Shaping a nanobody against a HicB family antitoxin

This site asks a binder to cover greasy side chains and accommodate charged ones on the same small surface. Its helices and strands place leucine, phenylalanine and valine close to acids and arginines, and burying a charge without a partner costs energy. The target is a type II toxin-antitoxin system HicB family antitoxin from Cyanophyceae, possibly one domain of it. All structures and binding effects here are computed, and none has been checked by experiment.

Target sequence: MKKNQQFTAIIEREGDGYVSLCPELDIASQGDTVEQAKNNLIEALELFFEVADPLEVQNRLRTEVFVTRVEVSVG

Starting nanobody: QVQLVESGGGLVQAGGSLRLSCAASGFTGSIIYDWWYRQAPGKEREWVAAITTRTGRTWYADSVKGRFTISRDNAKNTVYLQMNSLKPEDTAVYYCNVLGYDSSGKLGMYWGQGTQVTVSA

Co-folded model of the target and the binder:
């Protein structure tokens, strides 16, 4: 039985394109646009889950990932 | 076209060591993930180890943790499995599995043909 599960996507510009990262699984992808980089990351994640051992996934997903912003003084 | 070629398998005594290699060719883009799997006769394929190319993070099945080490040589596009303290239950065909971009830039999942590892008592 399939279930939907959410993962973090961090997308940043690199040169003329974009890179995308899922930090929970350390899986990355890329695209020419933000949307393409996101969709390619989704495809990579779905391919990963096609072969992944449930124990491998369980081990990885126990790692907490927090994304926040911090304020610092700059010169 | 993508090819994965495993090598380094063979017959070894219990307690011995082997180093498996998986040479990848035909990728013009990035390899994202490398895995080793194994399959003993009459059993389901079992995950052994994984490594990412981005950070070099590694993960291992409990049955091999502390005995096996996965590593990668990015210049040669080759992943390795160093197997130490081998036991008869490690006997299996070992497969490398790669998630990566092929020569046309398409993301895909690729498997090698396997290499036999036999550990005698």
């Amino acid at each position: 039985m399939k279930k939907n599960q959410q993962f973090t996507a961090i997308i940043e510009r690199e040169g003329d394109g974009y890179v995308s990262l899922c930090p929970e699984l350390d899986i990355a992808s890329q695209g020419d646009t933000v949307e393409q980089a996101k969709n390619n990351l989704i495809e990579a994640l779905e391919l990963f889950f096609e072969v992944a051992d449930p124990l491998e996934v369980q081990n990885r997903l126990r790692t907490e990932v927090f994304v926040t912003r911090v304020e610092v003084s700059v010169g | 076209q993508v090819q994965l070629v495993e090598s380094g398998g063979g017959l070894v005594q219990a307690g011995g060591s082997l180093r498996l290699s998986c040479a990848a060719s035909g990728f013009t883009g990035s390899i994202i993930y490398d895995w080793w799997y194994r399959q003993a006769p009459g059993k389901e394929r079992e995950w052994v180890a994984a490594i990412t190319t981005r950070t070099g993070r590694t993960w291992y099945a409990d049955s091999v943790k502390g005995r096996f080490t996965i590593s990668r040589d990015n210049a040669k596009n080759t992943v390795y499995l160093q197997m130490n303290s081998l036991k008869p239950e490690d006997t299996a065909v070992y497969y490398c599995n790669v998630l990566g971009y092929d020569s046309s830039g398409k993301l895909g999942m690729y498997w090698g043909q396997g290499t036999q590892v036999t550990v005698s008592a």

Numbering runs sequentially along each chain, without an antibody scheme. Mutations are always in the binder, and each step is compared with the baseline, the best design so far.

Step 1 changes Y to L at position 33 in CDR1 and L to D at position 99 in CDR3. Y33 hydrogen bonds to the target's L25 backbone and R60 and rests on I27, while L99 meets the target's L47. The pair is predicted to impair binding. No reliable pose emerges, but lost hydrogen bonds and an acid beside a leucine are plausible costs.

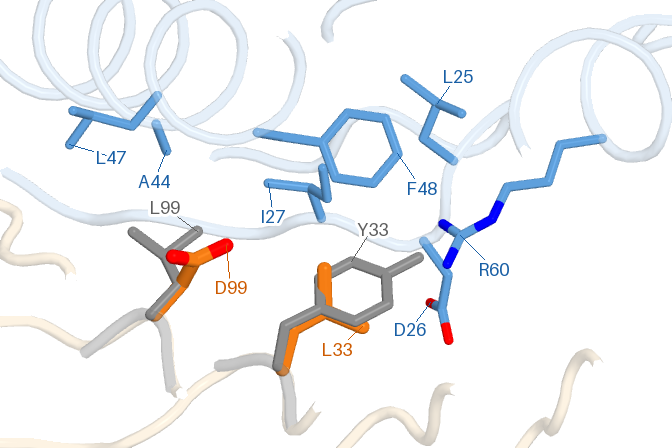
Y to L at position 33 and L to D at position 99, overlaid on the earlier pose near target L25, L47 and R60, with old side chains gray, new ones orange and target residues blue. Dashes in these pictures mark polar contacts in a single prediction; the text counts only contacts that most of the models share.

Step 2 makes W to E at position 35, W to E at position 59 and M to W at position 109. W35 covers the target's F48 and V51, W59 its R60, and M109 its L47 and V51. Binding is predicted to be impaired. The variant cannot be placed with confidence; trading two large rings for acids may remove needed cover.

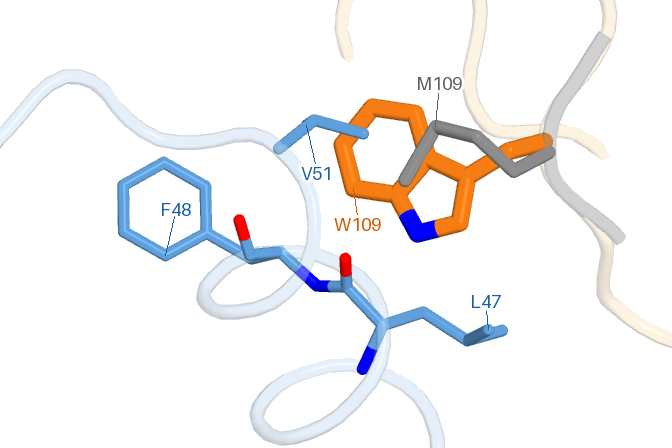
M to W at position 109, overlaid on the earlier pose beside target L47, F48 and V51.

Step 3 combines Y to N at position 33, Y to W at position 101 and M to L at position 109. Y33 reaches the target's L25, I27 and R60, Y101 hydrogen bonds to its S29, and M109 lies on its L47 and V51. The set is predicted to improve binding greatly and becomes the baseline. N33 keeps the R60 bond, W101 meets N40, and L109 retains methionine's partners. Binder W47 and A50 gain contact with target L55 and E56, respectively, suggesting a better overall seating that no single mutation can claim.

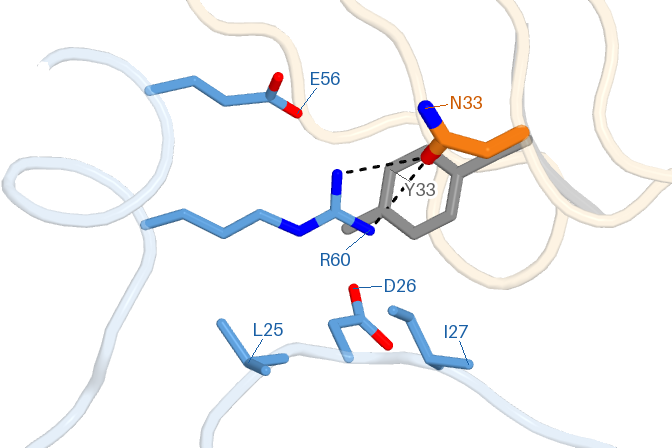
Y to N at position 33, with target L25, I27, E56 and R60.

Step 4 changes T to S at position 52 in CDR2, where threonine now hydrogen bonds to the backbone of target D26. This is predicted to improve binding, and it is carried forward. S52 bonds to the D26 side chain instead, perhaps because a hydroxyl without a neighboring methyl turns more freely toward the acid.

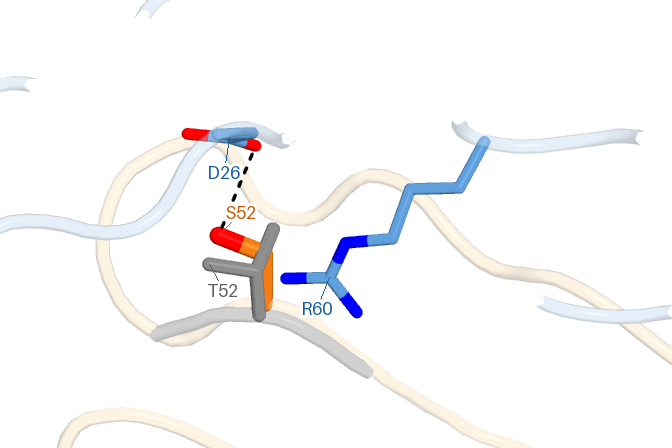
T to S at position 52, with target D26 and R60.

Step 5 makes S to V at position 52, W to Y at position 101 and L to F at position 109. S52 bonds to target D26, W101 only grazes S29 in this baseline, and L109 covers L47 and V51. The prediction is strongly impaired binding. Y101 regains the S29 bond and F109 adds F48, but V52 can only lean on D26. Binder W35 and W111 lose target V51 and binder I32 loses I27, so the larger ring at 109 may also disturb the fit.

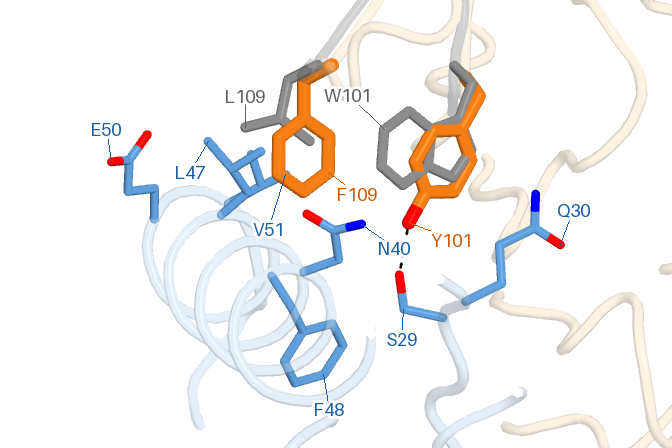
L to F at position 109 and W to Y at position 101, with target S29, L47, F48 and V51.

Step 6 pairs T to D at position 55 with L to F at position 99. T55 hydrogen bonds to target D26, and L99 sits against A44 and L47. Together they are predicted to impair binding severely. With no dependable pose, repulsion from D26 and crowding at the helix remain conjectures.

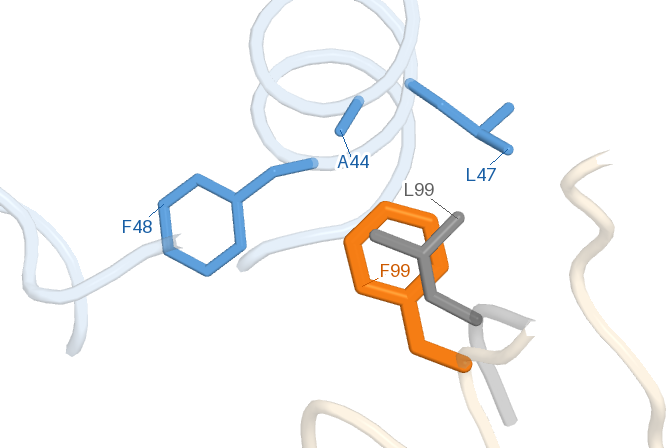
L to F at position 99, with target A44, L47 and F48.

Step 7 changes A to E at position 50, a CDR2 residue touching target E56. It is predicted to impair binding greatly. E50 forms a salt bridge with R60 but also lies close to E56, and binder I32 and Y37 lose packing. The like charge and added bulk probably outweigh the bridge.

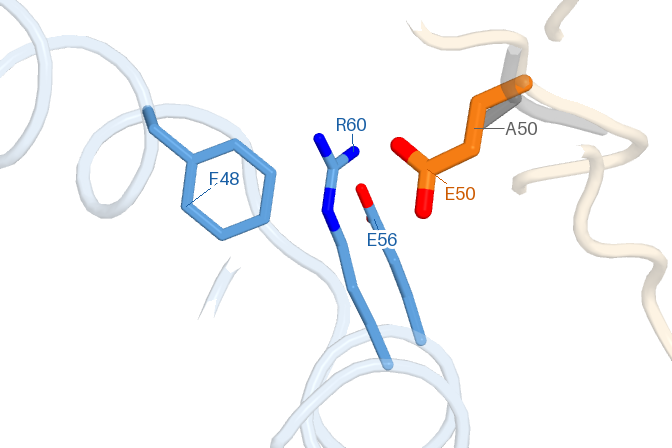
A to E at position 50, with target F48, E56 and R60.

Step 8 makes N to Q at position 33 and S to T at position 52, whose old residues bond to target R60 and D26, respectively. Impaired binding is predicted. Q33 keeps its bond, but T52 scarcely reaches D26, consistent with step 4, and binder I32 leaves target I27.

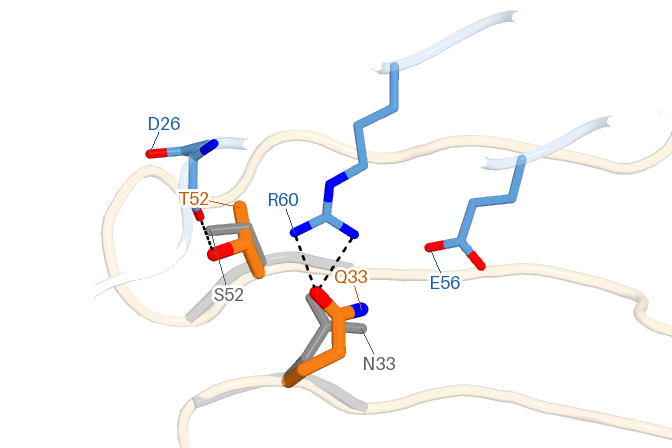
N to Q at position 33 and S to T at position 52, with target D26, E56 and R60.

Step 9 changes W to F at position 101, where the ring just brushes target S29. Predicted binding is essentially unchanged, so tryptophan stays. F101 rests on N40, a contact that appears to add little.

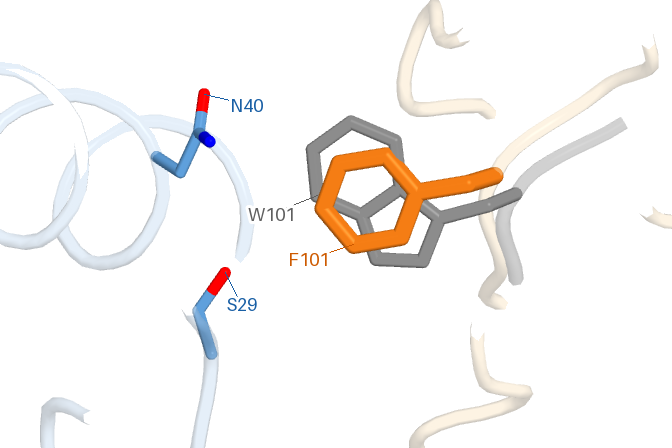
W to F at position 101, with target S29 and N40.

Step 10 joins R to S at position 54 with L to T at position 109. R54 lies on target L21 and forms a salt bridge with D26; L109 covers L47 and V51. These mutations are predicted to impair binding. S54 bonds to the D26 backbone and binder R57 takes over the bridge, while T109 keeps only V51 and binder W111 loses it. The rearrangement seemingly fails to repay the lost nonpolar contact.

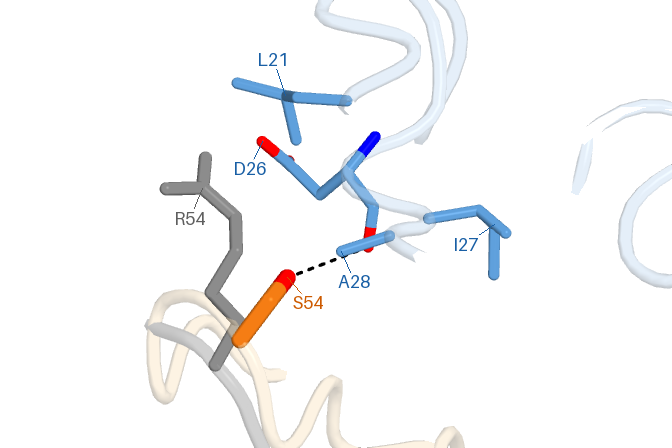
R to S at position 54, with target L21, D26, I27 and A28.

Step 11 changes D to T at position 102, a CDR3 residue with no lasting target contact. Binding is predicted to stay about the same, and the baseline stands. T102 makes no stable contact either, which probably explains the indifference.

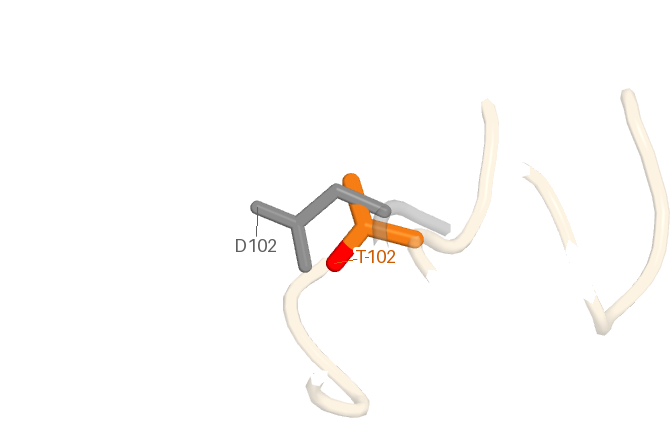
D to T at position 102, with no target residue near enough to draw.

Step 12 makes G to Y at position 108 and L to H at position 109. G108 skims target L47, and L109 lies on L47 and V51. The combination is predicted to impair binding. Y108 gains little, while H109 keeps both partners and bonds to the L47 backbone. A polar ring may suit this patch poorly, or the loop may need glycine's flexibility.

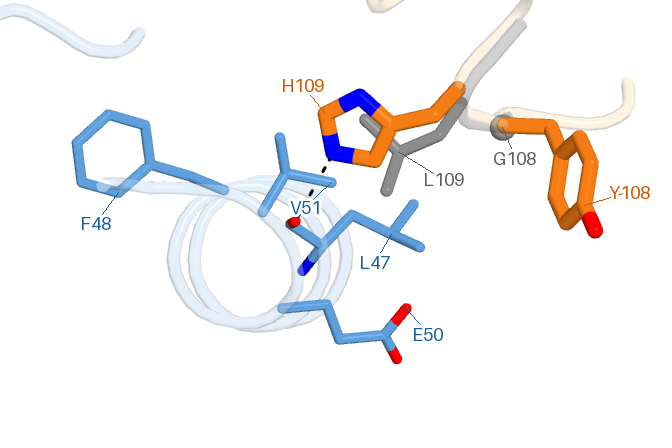
G to Y at position 108 and L to H at position 109, with target L47, E50 and V51.

Step 13 makes R to W at position 57 and L to R at position 99. R57 sits near the like-charged target R62, and L99 contacts A44 and L47. A large impairment of binding is predicted. The pose is uncertain, but any relief of repulsion may be overwhelmed by a charge on the nonpolar helix face.

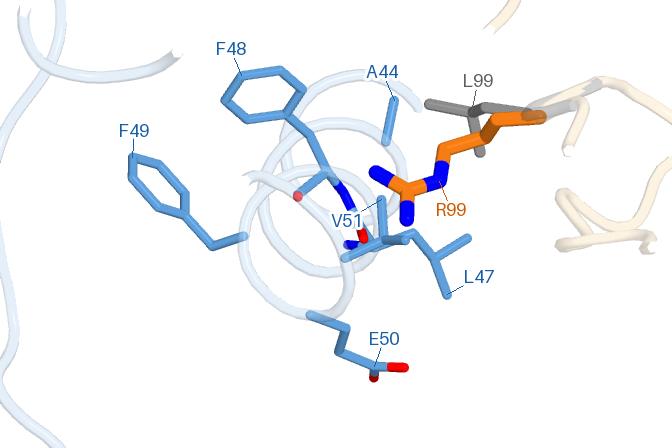
L to R at position 99, overlaid on the earlier pose near target A44, L47 and F48.

Step 14 changes W to Y at position 59 in CDR2, where tryptophan lies against target N59 and R60. This alone is predicted to impair binding greatly. Y59 keeps both contacts and adds a hydrogen bond to D26, so the contacts do not explain the result. Tryptophan's broader ring may matter.

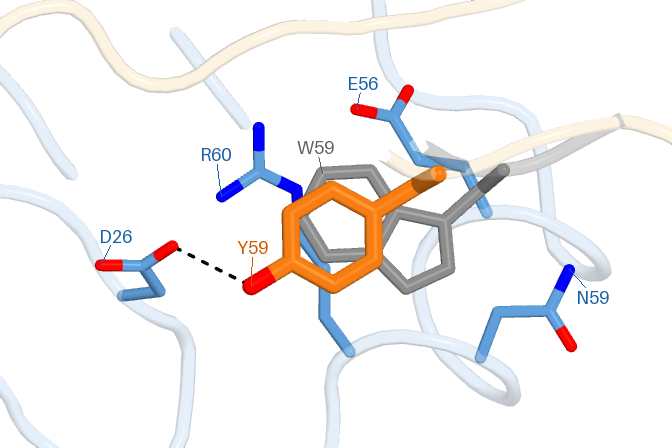
W to Y at position 59, with target D26, N59 and R60.

Step 15 changes L to S at position 99, L to I at position 107 and L to H at position 109. All three leucines touch target L47, with L99 also on A44, L107 on E43 and A44, and L109 on V51. Binding is predicted to be much impaired. I107 keeps its partners and H109 adds E50, but S99 loses A44 and binder W111 loses V51. Thinner nonpolar cover is a likely cause.

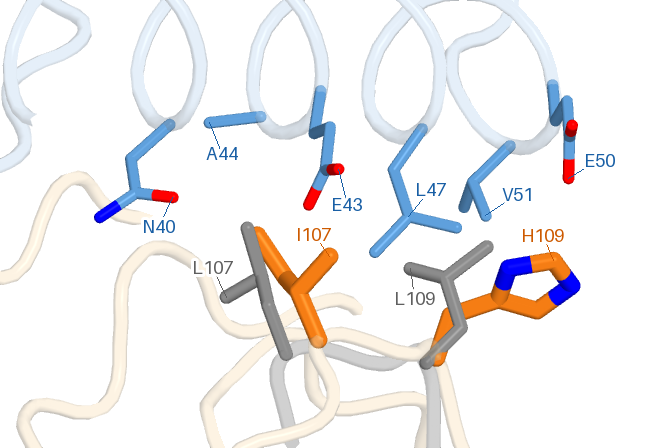
L to I at position 107 and L to H at position 109, with target E43, A44, L47 and V51.

Step 16 makes I to W at position 32 and L to M at position 107. I32 rests on target I27, and L107 on E43, A44 and L47. The model predicts impaired binding. W32 spreads over V19 and A28 to Q30, and M107 trades L47 for N40. Binder N33 and Y37 lose their bonds to target R60 and V51, suggesting that new contacts pull the binder off established ones.

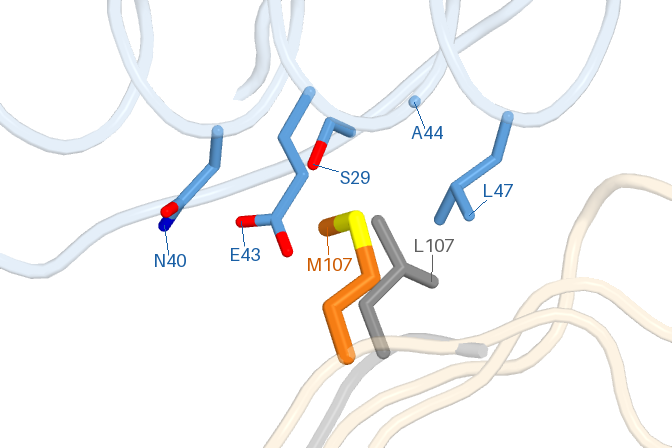
L to M at position 107, with target N40, E43, A44 and L47.

Step 17 changes W to S at position 101, again replacing the ring that grazes target S29. No real change in binding is predicted, and the baseline is kept. S101 has no persistent contact, so the ring seems dispensable.

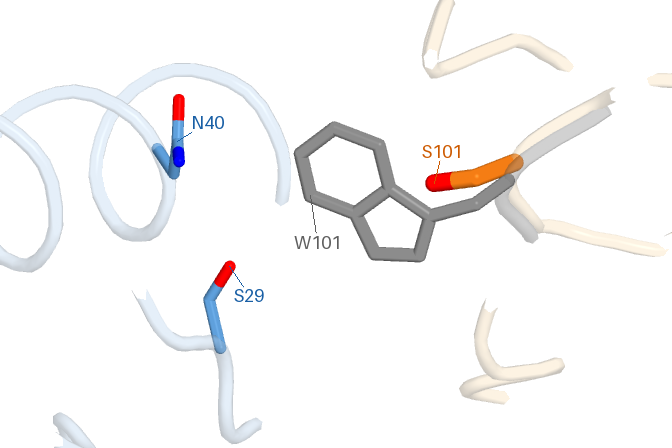
W to S at position 101, with target S29 and N40.

Step 18 pairs T to V at position 53 with L to N at position 107. T53 has no regular target contact, while L107 lies on target E43, A44 and L47. The pair is predicted to improve binding and becomes the baseline. V53 stays off the target, whereas N107 hydrogen bonds to S29, E43 and the N40 backbone, and its own backbone bonds to E43. An amide plausibly suits this polar rim, though an indirect effect of V53 cannot be excluded.

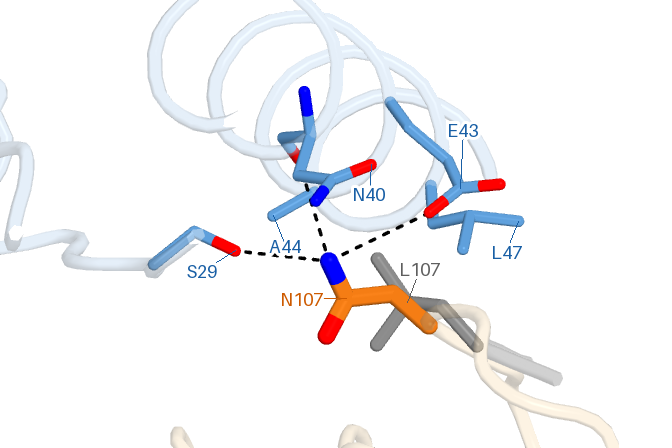
L to N at position 107, with target S29, N40 and E43.

Step 19 makes T to S at position 55, W to F at position 59 and L to F at position 99. T55 bonds to and packs against target D26, W59 now covers E56, N59 and R60, and L99 touches L47. This is predicted to impair binding sharply. S55 keeps only the bond, F59 retains its partners, F99 adds A44, and binder N107 loses its S29 bond and its backbone bond to E43. A smaller ring at 59 or crowding at 99 could be responsible.

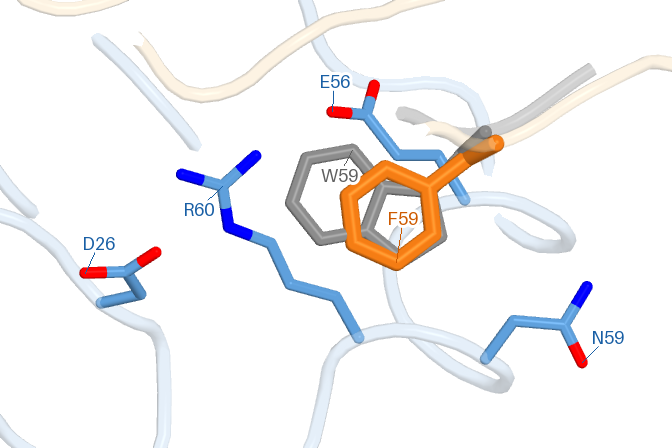
W to F at position 59, with target D26, E56, N59 and R60.

The best design is the baseline from step 18, carrying N33, S52, V53, W101, N107 and L109. Its modeled interface is confident, and it is predicted to bind far better than the start.

Final nanobody: QVQLVESGGGLVQAGGSLRLSCAASGFTGSIINDWWYRQAPGKEREWVAAISVRTGRTWYADSVKGRFTISRDNAKNTVYLQMNSLKPEDTAVYYCNVLGWDSSGKNGLYWGQGTQVTVSA

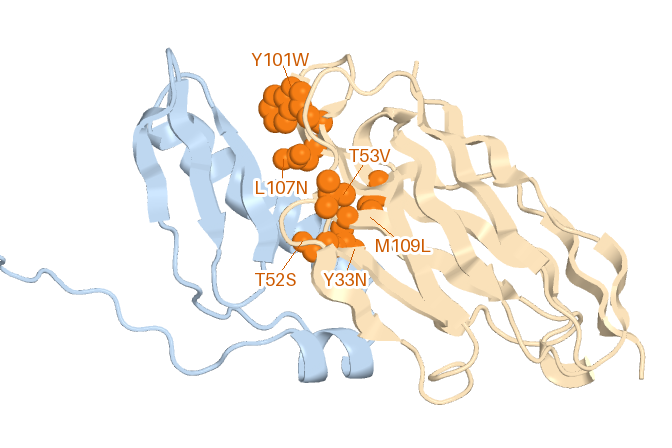
The final complex, with the target pale blue, the binder pale orange and side chains that differ from the start as orange spheres.

The predictions favor nonpolar cover over the target's L47, F48 and V51, supplied by binder L99, L109, W35 and the framework's Y37 and W111. Around target D26 they favor hydroxyls at binder positions 52 and 55, especially serine at 52, with R54 providing a salt bridge. Asparagine fits at 33, facing target R60, and at 107, facing the rim of S29, N40 and E43. Near target E56 and R60, the favored binder residues are a small alanine at 50 and a broad tryptophan at 59. Binder positions 101 and 102 appear tolerant.

The predictions disfavor an acid beside target E56 and a smaller ring at binder position 59. Charged, polar or bulkier replacements for the leucines at 99 and 109 also fare poorly, although they appear only in combinations. An added hydrogen bond or salt bridge does not by itself improve predicted binding, particularly when the surrounding packing suffers.